The target is large ribosomal subunit protein eL18 from unclassified Candidatus Bathyarchaeota.

Target sequence: MSPRRIRSTNPELVRLIRLLKKKARENSAAIWRDLAERLSKPKRRRIAVNLSRLNRYTKGDDTVVVPGKVLGAGSIDHPVKVAAFAFSEQARLKIIKAKGKCITIPELIEMNPKGTNVKIIG

Starting nanobody sequence: AVQLQASGGGFVQPGGSLRLSCAASGFTAGSYSAGWFRQAPGKEREFVSYISSSGDSTYYEDSVKGRFTISRDNSKNTVYLQMNSLRAEDTATYYCAALPVKGSPYEPYMYWGQGTQVTVSS

Folding the sequences together gives this model.
Amino acid sequence: MSPRRIRSTNPELVRLIRLLKKKARENSAAIWRDLAERLSKPKRRRIAVNLSRLNRYTKGDDTVVVPGKVLGAGSIDHPVKVAAFAFSEQARLKIIKAKGKCITIPELIEMNPKGTNVKIIG
Amino acid sequence: AVQLQASGGGFVQPGGSLRLSCAASGFTAGSYSAGWFRQAPGKEREFVSYISSSGDSTYYEDSVKGRFTISRDNSKNTVYLQMNSLRAEDTATYYCAALPVKGSPYEPYMYWGQGTQVTVSS
């Protein structure tokens, strides 16, 4: 089945989607293809996840990936390693204050090529 | 290349004061928010204080409120942490960090300086 065609004019997003498809094939890791498909959705359907949602669906020391932007609304009270396409400034601060980490999706793939034990939120 | 240079640490008696400085290069003044973090031996790095890119907004970890003051001088591209009423539990390596206002999914969401040691005699 052909992957979803990219409709975005955002070159950073297009580049990321292509990387995800490549790494899904190279590592036999369906999670990266799933992320690529989620990121390929039209702009009005793109994911934004606030910290309250991250807090509800994660436990301490979880690794998660958001196929979209993490927003600073709400709070997070435990450490989570969060990879995303973007973070608001407030989201970055609150995650780090909770002893978590903010990383890029390419960084996550490099650290965990098969995506083992990575949760998708969003 | 982005560089952050933290300085001003030292040895001080309880009740004393220190002023830490974090000089940035490779960032345009006003293009990043900044923070101070600390790490005591055997403990995880913890948030201390934050200042917005304009300097209009500040935040403090509860244990330092009223004792520490974060500020910035954008004409010198420098962020400061004035530490008053120092206690033994403030002993740590202090790190400054910069969070670019305009992030990128391919660059770190935070940049770190080297640490400067603060030791408060017990």

All structures and outcomes here are computed predictions, and none has been tested by experiment.

As for S104W, the binder is predicted to end up binding far worse than the starting design, which remains the baseline. Ser104, in CDR3, only grazes the target's Glu12 and Thr104. The mutant cannot be placed on the target with confidence, so it is only an inference that tryptophan is too bulky for this spot.

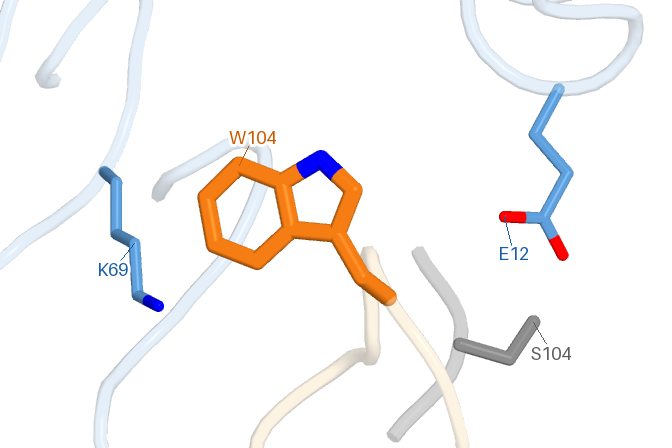
S104W is overlaid on the baseline pose near target Glu12 and Lys69, with the old side chain in gray, the new one in orange and target residues in blue. The close-ups each come from a single predicted structure, whose polar contacts are dashed; the description keeps to bonds found in a majority of the models.

The Y106Q substitution sharply reduces predicted affinity and is dropped. Tyr106 of CDR3 lies against the target's Glu12, Arg15, Leu16 and Pro106, and hydrogen bonds to the backbone of Glu12 and Leu16. With glutamine, no reliable pose emerges. A flexible, polar side chain is probably a poor replacement for the ring that covers this largely helical patch.

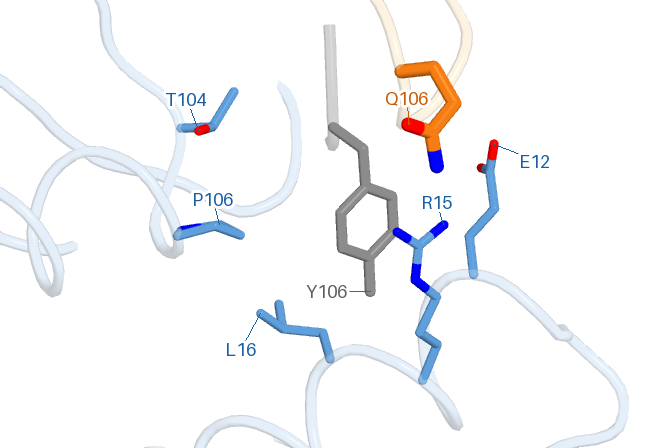
Y106Q is overlaid on the baseline pose among target Glu12, Arg15, Leu16 and Pro106.

Predicted affinity goes up by a wide margin with Y106F, which becomes the baseline. Phenylalanine gives up the hydrogen bonds of the tyrosine hydroxyl but keeps the packing against target Glu12, Arg15, Leu16 and Pro106. Elsewhere, binder Phe47 now meets target Leu93, and binder Ser104 gains a hydrogen bond to target Glu12. The ring appears to be the useful part of the residue, and the improvement may owe something to these adjustments in the rest of the interface.

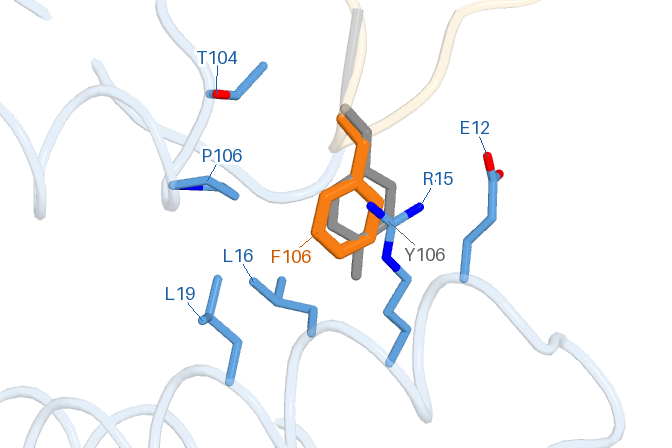
Y106F is shown with target Glu12, Arg15, Leu16, Leu19 and Pro106.

Next to the baseline, the S33R/L99Q mutant is predicted to bind far worse, and neither mutation is kept. Before the change, Ser33 in CDR1 hydrogen bonds to target Glu89, and Leu99 in CDR3 rests on target Arg92. Arginine might seem a natural partner for Glu89, yet the mutant has no dependable binding mode. Crowding at binder position 33 and lost hydrophobic packing at 99 are both plausible, and this pair cannot separate them.

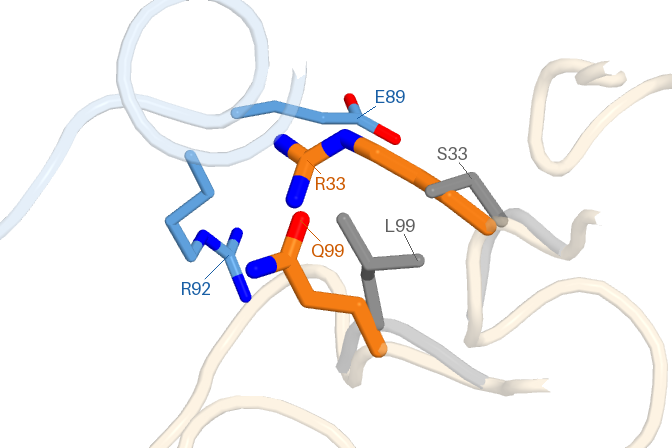
S33R/L99Q is overlaid on the baseline pose beside target Glu89 and Arg92.

Once P100D is introduced, binding is expected to fall far below the baseline, so proline stays. Pro100 of CDR3 hydrogen bonds through its backbone to target Arg92. The aspartate forms a salt bridge with that arginine and packs against it and target Glu89, which brings like charges close together. Binder Leu99 also loses its contact with Arg92. Repulsion, lost packing and perhaps a less rigid loop seem to outweigh the salt bridge.

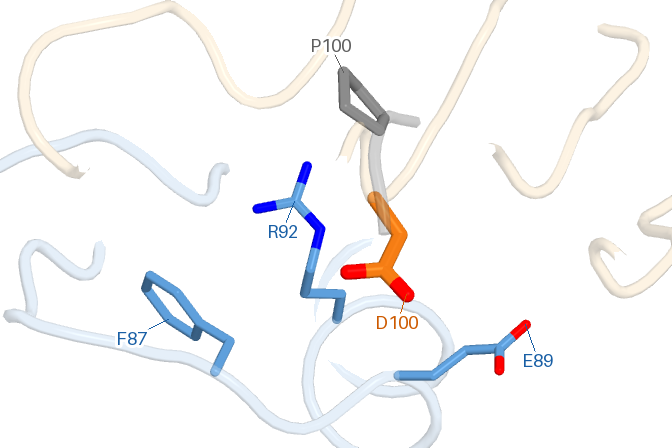
P100D is shown with target Phe87, Glu89 and Arg92, with the earlier binder overlaid on the mutant's pose.

As for L99D, the binder again ends up with far weaker predicted binding, and leucine is retained. The mutation replaces the CDR3 side chain that leans on target Arg92 with a short acidic one, and the resulting complex is too uncertain to read contacts from. Arginine offers a hydrocarbon stem as well as a charge, and this position probably benefits from nonpolar contact with it.

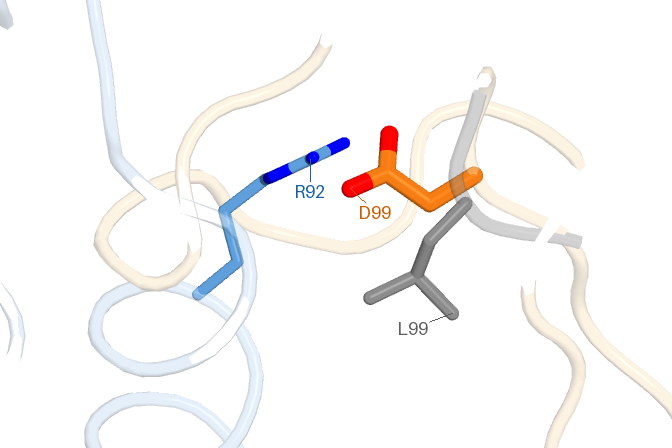
L99D is overlaid on the baseline pose next to target Arg92.

The M110A substitution reduces modelled affinity and is not carried forward. Met110 in CDR3 packs against Ile96 on a target helix, whereas alanine makes no lasting contact with the target. A backbone hydrogen bond appears between binder Ser53 and target Glu89, but it apparently does not make up for the missing hydrophobic contact.

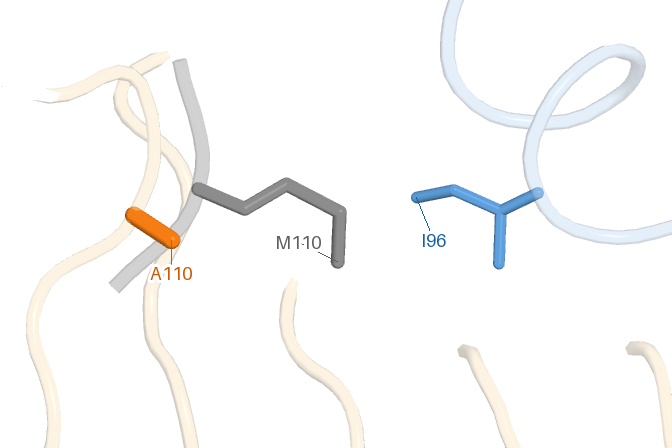
M110A is shown with target Ile96.

Predicted affinity goes down with P105L, leaving the baseline unchanged. Pro105 of CDR3 sits against target Glu12 and Phe85. Leucine keeps those partners, also reaches target Leu13 and Leu16, and adds a backbone hydrogen bond to Glu12. These richer contacts do not explain the loss, although proline may help to set the shape of the loop.

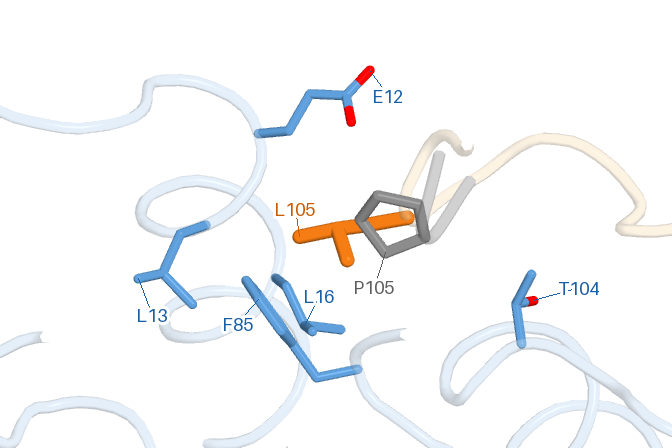
P105L is shown with target Glu12, Leu13, Leu16 and Phe85.

Compared with the baseline, the S33G/G103Q mutant is predicted to bind better, and both mutations are carried forward. Gly103 in CDR3 has no stable contact, while glutamine reaches out to hydrogen bond with the backbone of target Phe87 and lie against target Arg92. Binder Tyr109 stops packing against that arginine. In CDR1, Gly33 gives up the serine's hydrogen bond and only brushes target Glu89. The new glutamine contacts offer a plausible explanation, but neither mutation is tested alone, so the gain belongs to the pair.

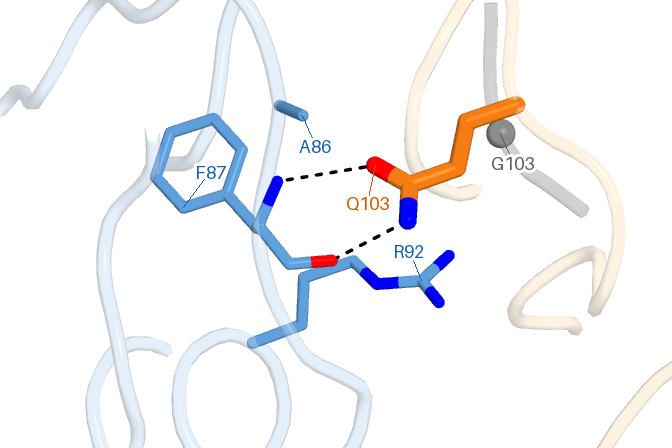
G103Q is shown with target Ala86, Phe87 and Arg92.

With S104G/Y109L in place, binding is expected to decrease, and the pair is set aside. Both positions are in CDR3. Leu109 preserves much of the tyrosine's packing, against target Phe87, Cys102, Ile103 and Thr104, along with its backbone hydrogen bond to target Arg92. Lacking a hydroxyl, it loses the hydrogen bonds to the backbone of target Ala84 and Phe85. Gly104 likewise loses the serine's bond to target Glu12. Binder Gln103 and Phe106 shed some packing, while Phe47, Ser53 and Tyr59 gain contacts. The missing hydrogen bonds may well be the cost, though it cannot be assigned to either position.

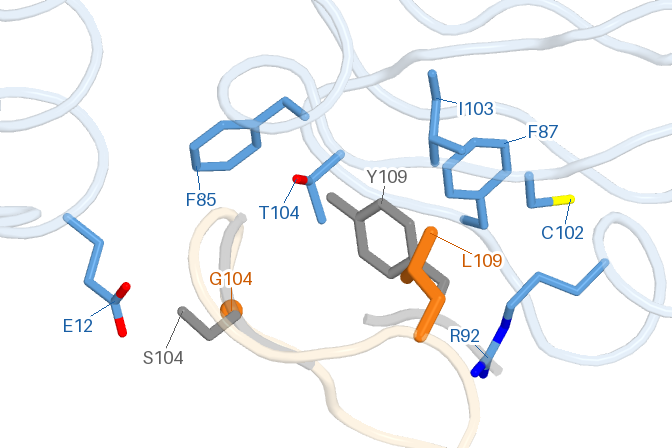
S104G/Y109L is shown with target Glu12, Phe85, Phe87, Arg92, Cys102, Ile103 and Thr104.

As for Q103L/E107Y, the binder is predicted to bind about as well as before, so the baseline stands. In CDR3, Leu103 trades the glutamine's hydrogen bond for packing across target Ala86, Phe87 and Arg92. Binder residue 107 hardly reaches target Thr104 as either glutamate or tyrosine. Nonpolar contact can perhaps substitute for the polar one at position 103, unless the two mutations are offsetting each other.

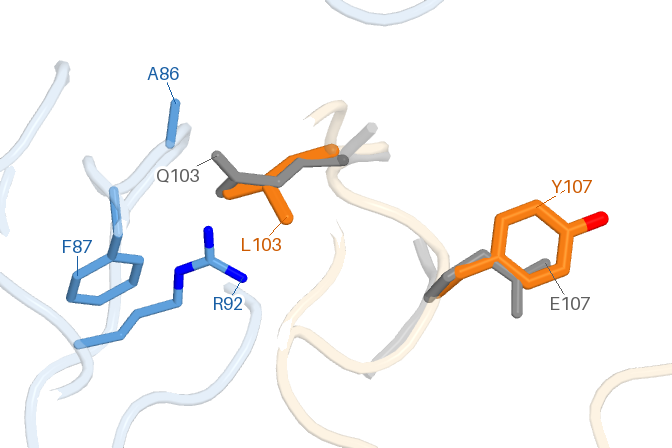
Q103L/E107Y is shown with target Ala86, Phe87 and Arg92.

The P105Y/F106K double substitution is roughly neutral for predicted affinity and is not adopted. Lys106 loses the phenylalanine's packing and puts a positive charge near target Arg15. However, Tyr105 now covers target Arg15, Leu16 and Pro106 in addition to Glu12 and Phe85, and its backbone hydrogen bonds to Glu12. Binder Tyr109 also regains its packing against target Arg92. The likely reading is compensation, with a ring from the neighbouring CDR3 position taking over the vacated patch.

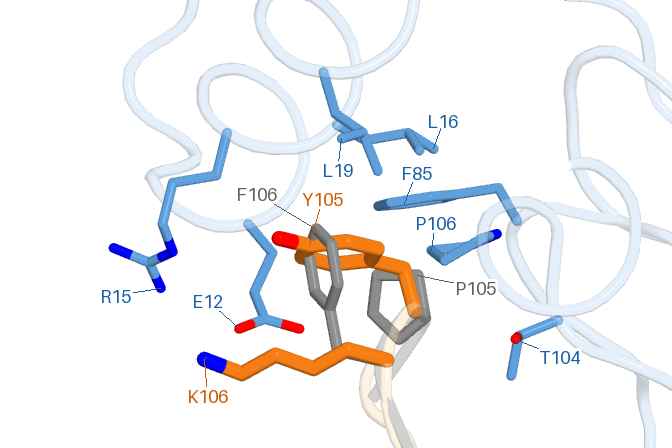
P105Y/F106K is shown with target Glu12, Arg15, Leu16, Phe85 and Pro106.

Computed affinity goes up with M110I, which joins the baseline. Isoleucine keeps this CDR3 position on target Ile96 and also touches Cys102 on the nearby target strand. Binder Ser53 gains backbone and side-chain hydrogen bonds to target Glu89, and binder Leu99 picks up target Leu93 as binder Phe47 lets go of it. A branched, less flexible hydrophobic residue may fit between helix and strand more snugly than methionine, consistent with the loss predicted for alanine.

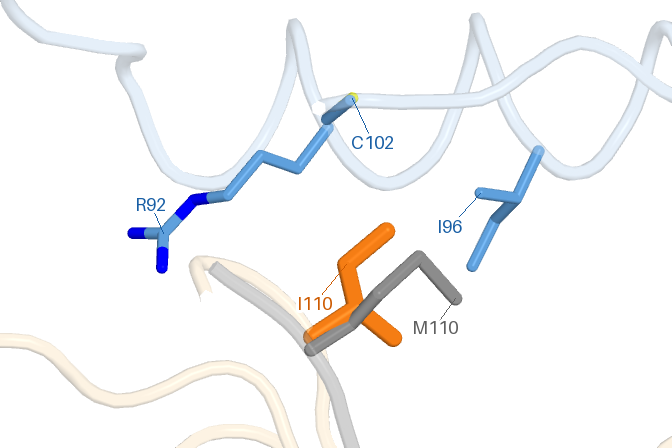
M110I is shown with target Arg92, Ile96 and Cys102.

Next to this baseline, the F106Y mutant is predicted to bind about equally well, and phenylalanine stays. Tyrosine restores the hydrogen bonds to the backbone of target Glu12 and Leu16 with the same ring packing, while binder Ser53 loses its side-chain bond to target Glu89. The large advantage that phenylalanine showed earlier thus seems to depend on the surrounding sequence, for reasons the contacts leave unclear.

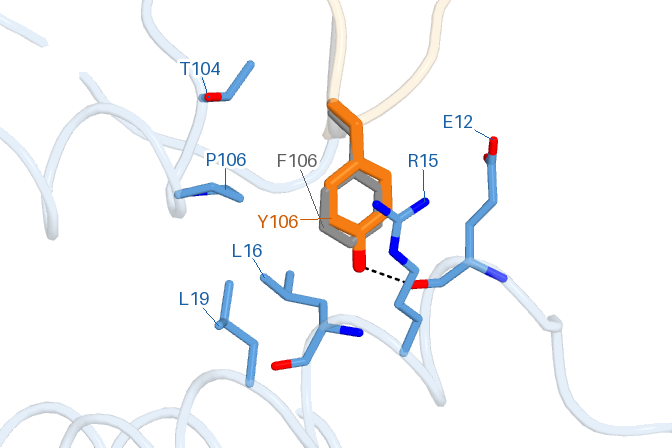
F106Y is shown with target Glu12, Arg15, Leu16, Leu19 and Pro106.

Once Y50L/L99Q is introduced, binding is expected to drop below the baseline, and neither mutation is kept. In CDR2, Leu50 still touches target Leu93 and reaches Ile96, but loses the tyrosine's hydrogen bond and packing with target Glu89. In CDR3, Gln99 only skims target Arg92 and Leu93, where leucine packs against both. Binder Ile110 also comes away from target Ile96 and Cys102, and binder Tyr109 from target Ala86. New contacts from binder Ser57 and Tyr59 to target Gln90 and Lys97, respectively, seem insufficient to offset this loosening, which either mutation could cause.

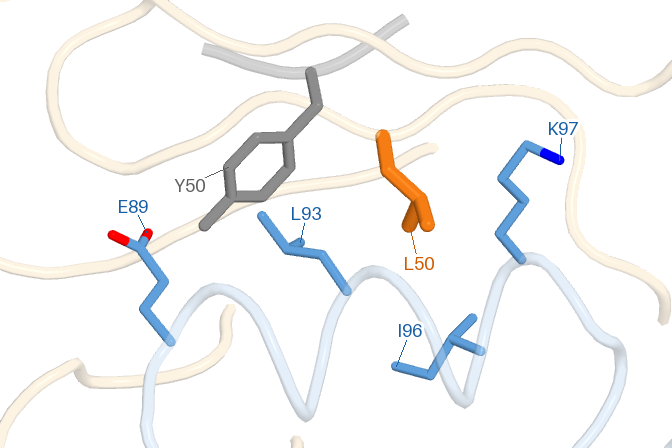
Y50L is shown with target Glu89, Leu93, Ile96 and Lys97.

As for E107Q, predicted binding ends up about where it was, and glutamate is retained. Either side chain at this CDR3 position makes only glancing contact with target Thr104, so removing the charge probably changes little at the interface.

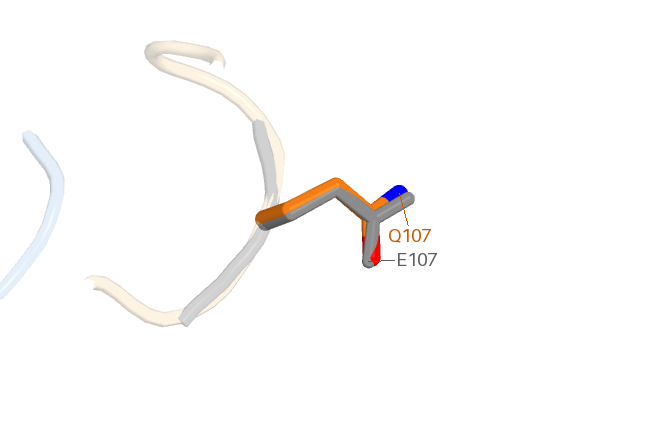
E107Q is shown with no target residue close enough to be drawn.

The best design in the series is S33G/G103Q/Y106F/M110I, which has a confidently modelled interface and is predicted to bind far better than the starting nanobody.

Final sequence: AVQLQASGGGFVQPGGSLRLSCAASGFTAGSYGAGWFRQAPGKEREFVSYISSSGDSTYYEDSVKGRFTISRDNSKNTVYLQMNSLRAEDTATYYCAALPVKQSPFEPYIYWGQGTQVTVSS

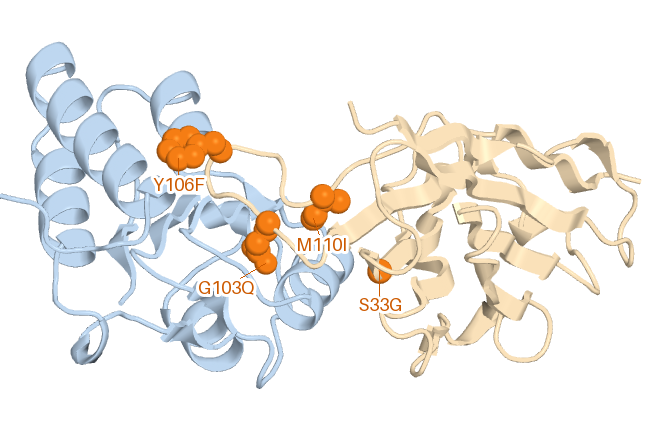
The whole final complex shows the target in pale blue and the binder in pale orange, with the side chains that differ from the start as orange spheres.

The predictions favor a binder whose CDR3 covers the target with aromatic and aliphatic side chains, supported by hydrogen bonds to the target backbone. The target patch formed by Glu12, Arg15, Leu16 and Pro106 calls for a ring. Phenylalanine at binder position 106 supplies it, tyrosine does about as well in the final background, and a tyrosine at 105 appears able to stand in. Around target Arg92, Leu93, Ile96 and Cys102, the favored binder residues are the hydrophobic Leu99 and Ile110, together with Pro100.

Other preferences rest on paired mutations and are less certain. They favor keeping the hydroxyl-bearing binder residues Tyr109 against the backbone of target Ala84 and Phe85, Ser104 beside target Glu12, and Tyr50 beside target Glu89. They also favor glycine at binder position 33 combined with a side chain at 103, glutamine or possibly leucine, that reaches target Phe87. Binder position 107 lies at the margin and appears to tolerate change.

The changes predicted to hurt are tryptophan at binder position 104, leucine at 105, a polar replacement at 106 with no ring to take its place, and truncation at 110. Every mutant with a polar residue at 99 also fares worse. Charge pairing alone is a poor guide here: target Arg92 lies close to Glu89, and aspartate at either binder position 99 or 100 is predicted to weaken binding greatly.